Reshaping a minibinder against the fungal regulator Sge1

The site on Sge1, a global transcription regulator, is built mostly from strands and loops, with charged, polar and nonpolar side chains close together. A binder must displace water from this mixed surface and replace the lost interactions without straining its own fold.

Target sequence: MSGTMPLQPTFYGFIGDTTDALIIFEACLSGKLFHVPRRPHDRERQDLIKSGNIFVYEEHASGIKRWTDSISWSPSRILGNYLLYRELEKPFPPGEKKRARGRNGKSTTQSGGITKSRPRNSVPFQTGLEHGNEYTTVPSDDERHLVGSLVDSYDFKEQGLVKKTISITYQGVPHHLVSYYHVEDVKAGLLPSPVDDPRLRGVVPRTELLTGQNFRYGR

Starting binder sequence: QSRTLEFTLTNDDGEEVEYRVTRDDGKPFDAVLDGDDDLDDEKKMAILRYFLNNRPTGSKDLLDFLASQ

Predicted complex (target, then binder):
Amino acid sequence: MSGTMPLQPTFYGFIGDTTDALIIFEACLSGKLFHVPRRPHDRERQDLIKSGNIFVYEEHASGIKRWTDSISWSPSRILGNYLLYRELEKPFPPGEKKRARGRNGKSTTQSGGITKSRPRNSVPFQTGLEHGNEYTTVPSDDERHLVGSLVDSYDFKEQGLVKKTISITYQGVPHHLVSYYHVEDVKAGLLPSPVDDPRLRGVVPRTELLTGQNFRYGR
Amino acid sequence: QSRTLEFTLTNDDGEEVEYRVTRDDGKPFDAVLDGDDDLDDEKKMAILRYFLNNRPTGSKDLLDFLASQ
Repeated sequence: MSGTMPLQPTFYGFIGDTTDALIIFEACLSGKLFHVPRRPHDRERQDLIKSGNIFVYEEHASGIKRWTDSISWSPSRILGNYLLYRELEKPFPPGEKKRARGRNGKSTTQSGGITKSRPRNSVPFQTGLEHGNEYTTVPSDDERHLVGSLVDSYDFKEQGLVKKTISITYQGVPHHLVSYYHVEDVKAGLLPSPVDDPRLRGVVPRTELLTGQNFRYGR
Repeated sequence: QSRTLEFTLTNDDGEEVEYRVTRDDGKPFDAVLDGDDDLDDEKKMAILRYFLNNRPTGSKDLLDFLASQ
């Protein structure tokens, strides 16, 4: 039996920087937005795990320690205070997660394991503009803020999702934010920012969010 | 110029799992962790931040750090 109410995302939009995330966390703490109380059921995932949907959960109230969404994700990459993942064209081969890799030479699985059948230009840009500002080949800092170094390192799904996660601890309890987007939706301006939402007008992260986190680990 | 550190962790089943963390020296905070199937987000962040904040000469420094967590 599924729950009596459909799950709703916490917010619809794009979380661009750490401050955006802190605004969303604060809005949940102050009741202007709501934590999700559970993971999506399998039948809900097609409607919920899509571009623009953002989910915030608090570990104790939800019982969620590890968020799951049934998508095959790349290995993680740090981007600022976020972990970043890109949807893969297909799942990892069976057994690789259990690591039959010991000391064998398995390992093209991570770094150079990118198939050559996909081009280096799997990101839609023309490479080679090294004046650092060629608009036709390097989609600029905007695209790097969206995918980081996950440009062609794995067999990414065309028009696949990106997942970006960030966490805080508040009063001893972890809170987590999971953000999904398509790169093209962000580039096209289709995903609103928290600062444009009237419900979030005047939301200022409390001091414990601004100074009590370990956000300066990675510079 | 990229820097790469390869290391092995033993999972709860006693299996050795290989990981690789790579950093692009032209970008602070720009690192990728490969082989993280059995790691939660806190462990992933710890590995990535340690690698970015420290310049370990080999995997032993990283493994000692992780054991101290």

All complexes described here were modeled, so the structures and binding outcomes are predictions rather than measurements. Each variant was built from, and compared with, the best design so far, called the template. Substitutions always refer to the binder.

1. The L39Q/R49P variant was predicted to bind more weakly than the starting design. Neither had a reliable placement on the target, so contacts could not explain the difference. Position 39 lay in a loop and position 49 in the first helix, which proline may have disrupted.

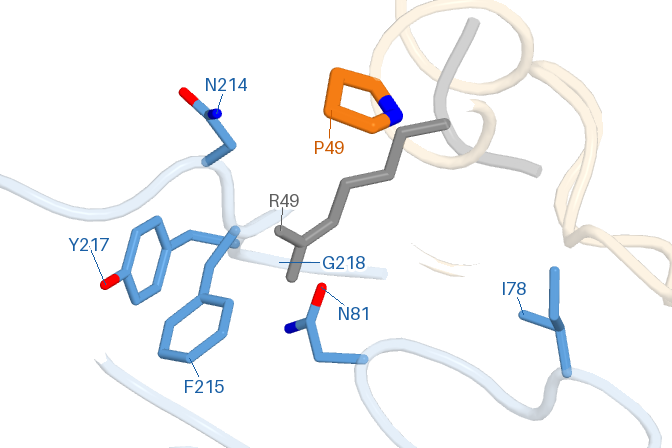
R49P near target Ile78, Asn81, Asn214 and Phe215, with the old side chain gray, the new one orange and target residues blue. In every panel, a dashed line is a polar contact in that particular model; the discussion ignores those that don't recur across predictions.

2. With K27Q/E42L, predicted binding became much tighter. A defined complex emerged, in which loop residue Gln27 hydrogen-bonded to target Arg144, and helical Leu42 rested against target Ser167, Pro174 and His176. Removing lysine may have relieved repulsion from the arginine, while leucine would be easier to bury than glutamate. The two effects could not be separated, and the pair became the template.

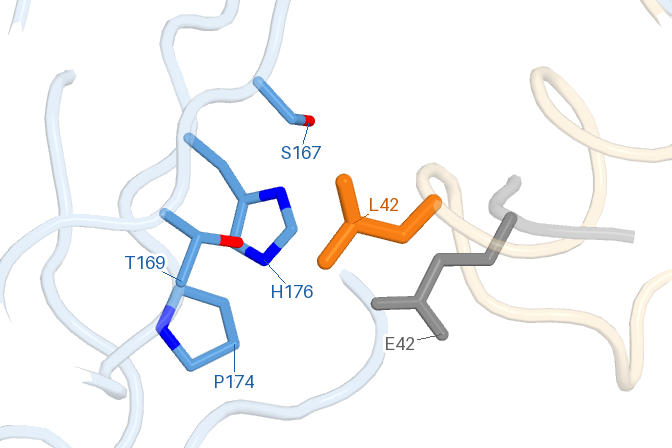
E42L beside target Ser167, Thr169, Pro174 and His176.

3. L48T/R49D, both in the first helix, was predicted to bind more weakly. Thr48 still touched target Ile78, as leucine had. Arg49 had hydrogen-bonded to target Asn81 and the Asn214 backbone and leaned on Phe215, whereas Asp49 formed a salt bridge with target Arg216. The binder shifted, losing Leu33's backbone hydrogen bond to target Ser76 and Leu52's contact with target Ile78. The new ion pair apparently did not cover these losses.

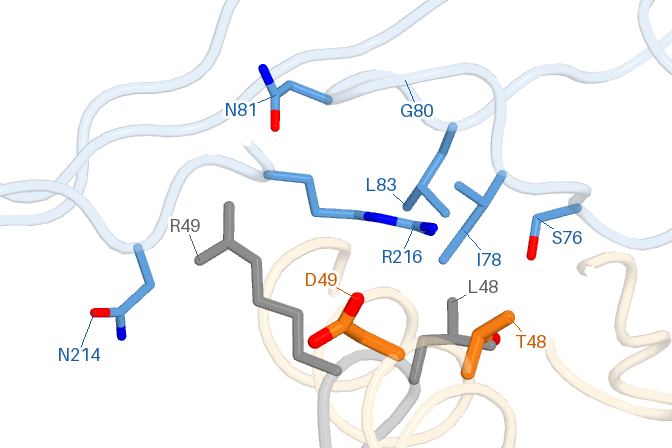
L48T/R49D with target Ile78, Asn81, Asn214 and Arg216.

4. Much weaker binding was predicted for D40R/K44N. In the template, loop residue Asp40 formed a salt bridge with target Lys65, while helical Lys44 lay against target Leu83 and hydrogen-bonded to Tyr85. The variant had no dependable binding orientation. Arginine probably introduced repulsion, and asparagine may have been too short to replace lysine.

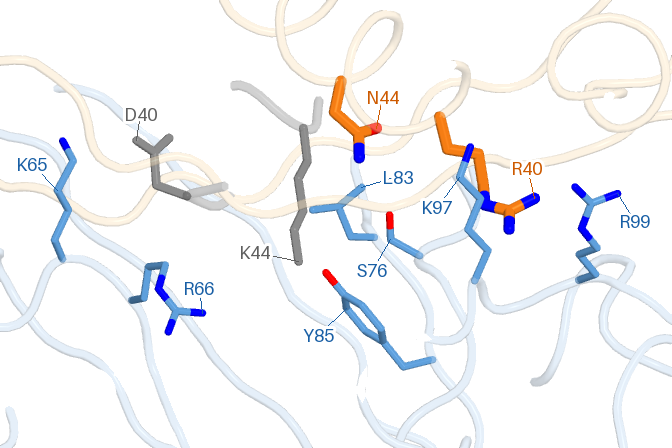
D40R/K44N overlaid on the template's pose, near target Lys65, Arg66, Leu83 and Tyr85.

5. The A31D/D41M variant was also predicted to bind far more weakly. Ala31, in the third strand, had made a backbone hydrogen bond with target Ile78, and helical Asp41 had touched target Leu83 and hydrogen-bonded to Thr165. No reliable complex remained. A charge may have been unwelcome at the strand pairing, and methionine could not reproduce aspartate's polar bond.

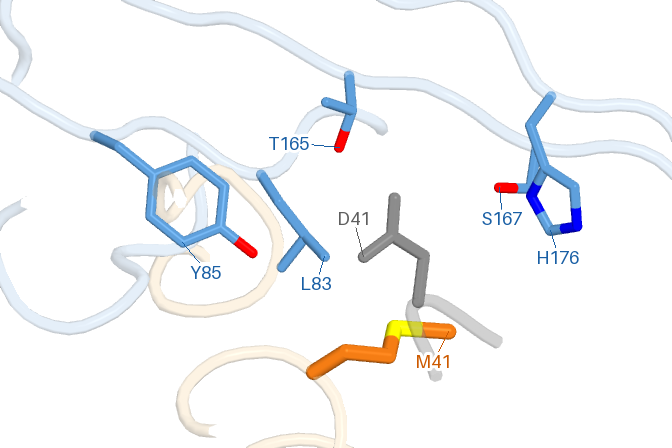
D41M overlaid on the template's pose, among target Leu83, Tyr85 and Thr165.

6. R20M/L39F left predicted binding essentially unchanged. Arg20, in the second strand, had pressed against the like-charged target Arg99, whereas Met20 made no lasting contact, so lost packing may have offset relieved repulsion. Phe39 only grazed target Arg66, as leucine had. Elsewhere, Asp36 gained contact with target Pro75 and Met45 lost contact with target Asn81. The template stayed.

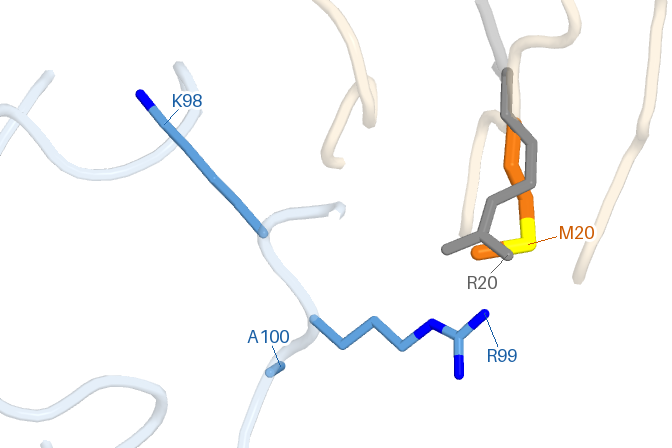
R20M near target Lys98, Arg99 and Ala100.

7. For L33W/D37W, the prediction was much weaker binding. Strand residue Leu33 had paired its backbone with target Ser76. Loop residue Asp37 had formed a salt bridge with target Lys98 and a hydrogen bond, through its backbone, to target Arg66. The variant could not be placed confidently, perhaps because two bulky rings crowded the site while an ion pair was removed.

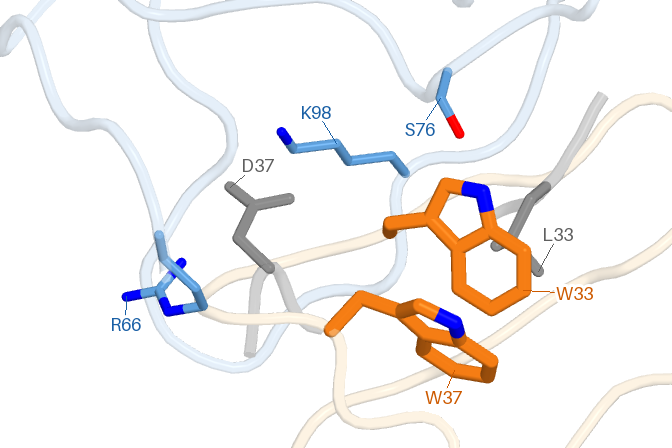
L33W/D37W overlaid on the template's pose, beside target Arg66, Ser76 and Lys98.

8. Q27H/D34M was predicted to bind more tightly. His27 traded glutamine's hydrogen bond for packing against target Arg144. In the third strand, Asp34 had touched only target Pro75, while Met34 also reached Lys98. Binder Val32 gained contact with target Pro75 too. A longer, flexible side chain plausibly suited position 34, although either substitution could have supplied the gain. Both entered the template.

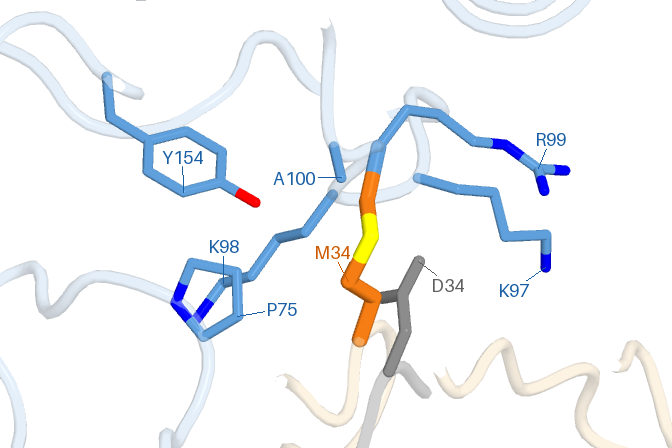
D34M with target Pro75, Lys98, Arg99 and Tyr154.

9. Binding was predicted to weaken with E18R/M34F. Glu18, in the second strand, had lain against target Lys97, but Arg18 held no stable contact, as might be expected between like charges. Phe34 kept target Pro75 but lost Lys98, suggesting that a rigid ring could not follow methionine's path.

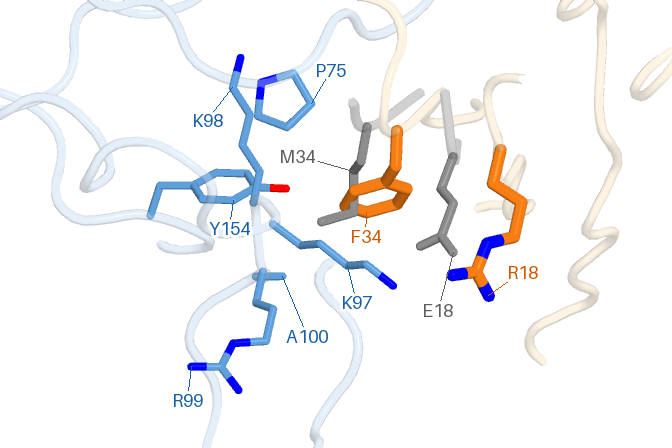
E18R/M34F near target Pro75, Lys97 and Lys98.

10. The L33V/D40E variant was predicted to bind much more weakly. Both substitutions were chemically conservative, yet the defined complex disappeared, including Leu33's backbone bond to target Ser76 and Asp40's salt bridge to target Lys65. Valine branches closer to the backbone and glutamate places its charge farther out, so precise geometry may have mattered at either position.

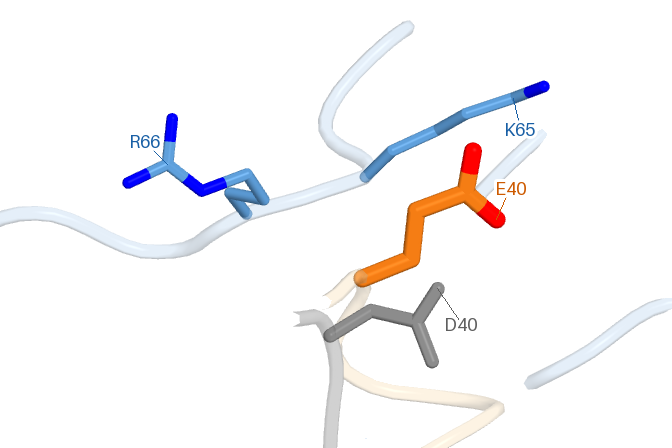
D40E beside target Lys65 and Arg66.

11. M34W/L48W gave far weaker predicted binding. Met34 had rested on target Pro75 and Lys98, and Leu48 on target Ile78, but the variant found no convincing placement. Tryptophan offers more nonpolar surface, which helps only where there is room, and one or both sites probably lacked it.

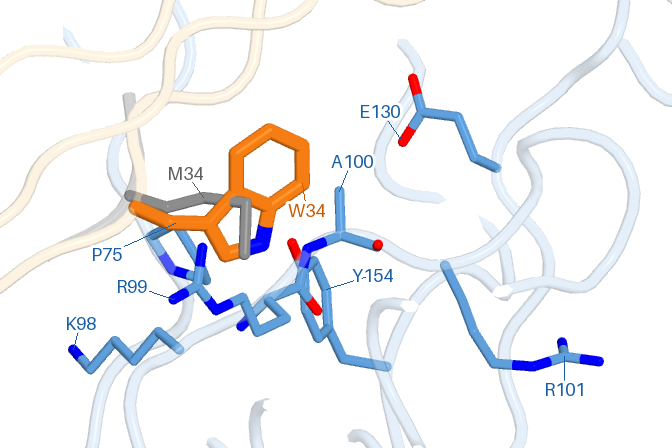
M34W overlaid on the template's pose, among target Pro75, Lys98, Arg99 and Tyr154.

12. A large loss of binding was predicted for D30Y/R49Y. Loop residue Asp30 had formed a salt bridge with target Arg77 and a hydrogen bond with Ser149. Arg49 had hydrogen-bonded to target Asn81 and the Asn214 backbone, despite lying near target Arg216. With no reliable complex left, the likely inference was that tyrosine could not replace one or both sets of polar contacts.

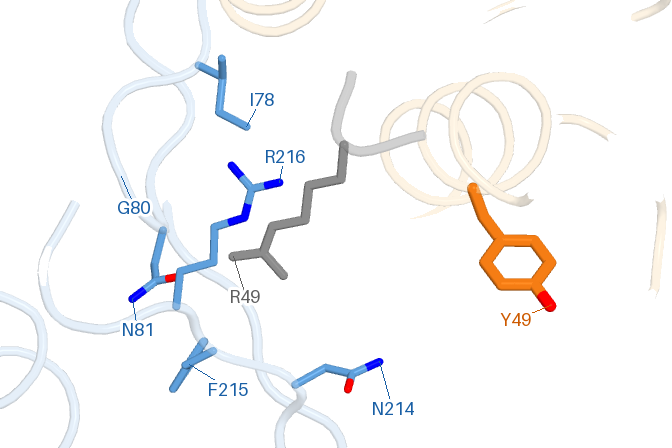
R49Y overlaid on the template's pose, near target Asn81, Asn214 and Arg216.

13. The M34F/D40S variant was predicted to bind more weakly. Phe34 again held target Pro75 without Lys98. Ser40, short and uncharged, merely brushed target Lys65 and Arg66 in place of aspartate's salt bridge. The binder also moved, breaking Ala31's backbone bond to target Ile78 and Asp37's salt bridge to target Lys98, so the cost probably spread beyond the substituted sites.

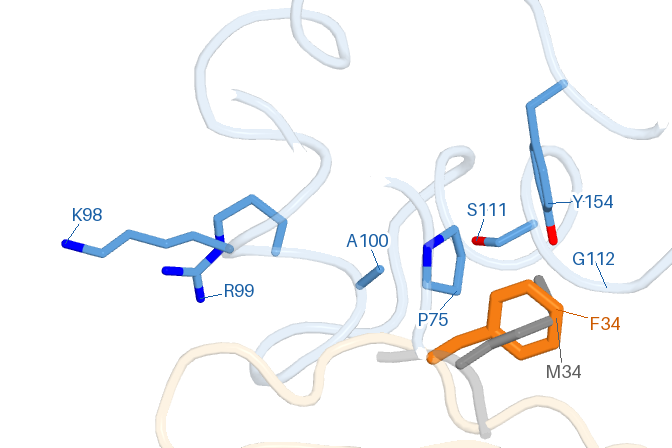
M34F with target Pro75, Lys98, Arg99 and Tyr154.

14. Weaker binding was predicted for E6Y/L33E. Position 6, in the first strand, made no persistent target contact before or after. Glu33 touched target Pro75, formed a salt bridge with Arg77 and hydrogen-bonded to Tyr154, but leucine's backbone bond to target Ser76 was gone. In the shifted complex, Asp12 paired with target Arg66 and Phe29 met target Ser149, while Asp30 lost target Arg77 and Ser149. The new contacts seemingly displaced a better arrangement.

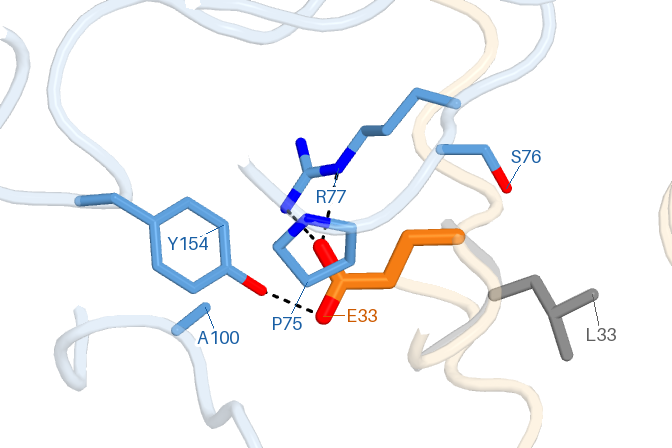
L33E among target Pro75, Ser76, Arg77 and Tyr154.

15. D24V/M34E was predicted to bind more tightly. Loop residue Val24 just skimmed target Ser149, where aspartate had made no steady contact. Glu34 kept methionine's contacts with target Pro75 and Lys98, added Arg99, and hydrogen-bonded to Tyr154 and the Ala100 backbone. Asp41 gained a hydrogen bond to target Tyr85, while Val32 lost target Pro75 and Met45 lost target Asn81. Glutamate probably combined methionine's reach with a charge suited to this basic loop, though its effect was not isolated. This variant became the template.

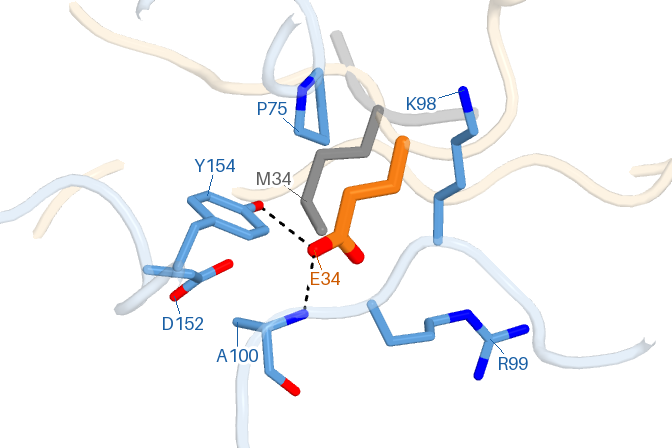
M34E with target Pro75, Lys98, Arg99, Ala100 and Tyr154.

16. With F29Q/E34R, predicted binding was much weaker. Loop residue Phe29 had lain against target Arg219, whereas Gln29 only grazed target Ile78. Arg34 retained target Pro75 alone, plausibly repelled by Lys98 and Arg99. As the binder shifted, Arg20 left target Arg99 and Asp41 lost its bond to target Tyr85. The template was kept.

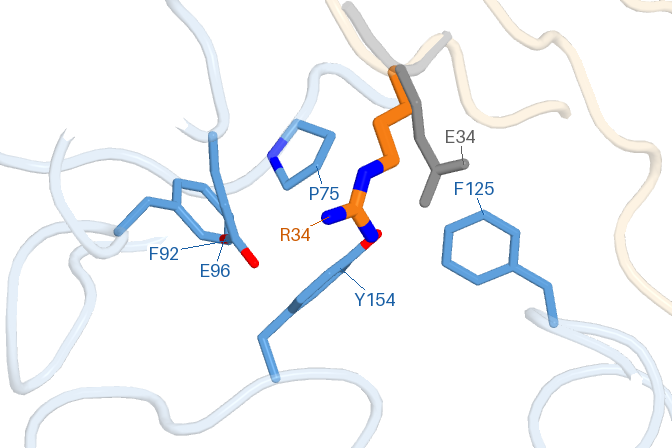
E34R, with the previous binder overlaid on the new pose, near target Pro75, Phe92, Glu96 and Tyr154.

The best design was variant 15, which differed from the start by D24V/K27H/D34E/E42L. It had a confidently modeled interface and was predicted to bind much more tightly than the starting binder.

Final binder sequence: QSRTLEFTLTNDDGEEVEYRVTRVDGHPFDAVLEGDDDLDDLKKMAILRYFLNNRPTGSKDLLDFLASQ

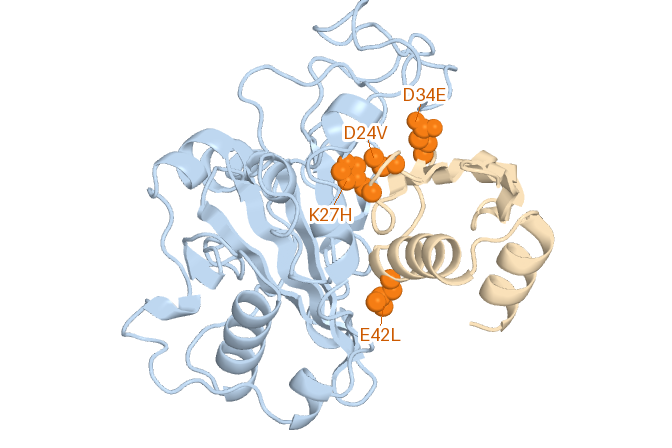
The final complex, with the target pale blue, the binder pale orange and side chains that differ from the start as orange spheres.

The predictions favored a binder that paired its backbone with the target, through Ala31 to target Ile78 and Leu33 to target Ser76. Around that strand, they favored acidic side chains facing basic ones: binder Glu18, Asp30, Asp37 and Asp40 against target Lys97, Arg77, Lys98 and Lys65, respectively. Position 34 did best with a long, flexible glutamate reaching target Ala100 and Tyr154, and position 27 with histidine against target Arg144.

Along the helix, the favored design placed Leu42 against target Pro174 and His176, and the aliphatic Met45, Leu48 and Leu52 around target Ile78. Polar contacts ran from Asp41 and Lys44 to target Tyr85, and from Arg49 to target Asn81 and Asn214.

The models argued against aromatic rings at position 34, tryptophan at 33, 37 or 48, arginine at 18, 34 or 40, and replacing Leu33, Asp40 or Arg49. Because every variant carried two substitutions, these preferences remain inferences. More generally, the predictions disfavored new salt bridges gained at the expense of the backbone pairing.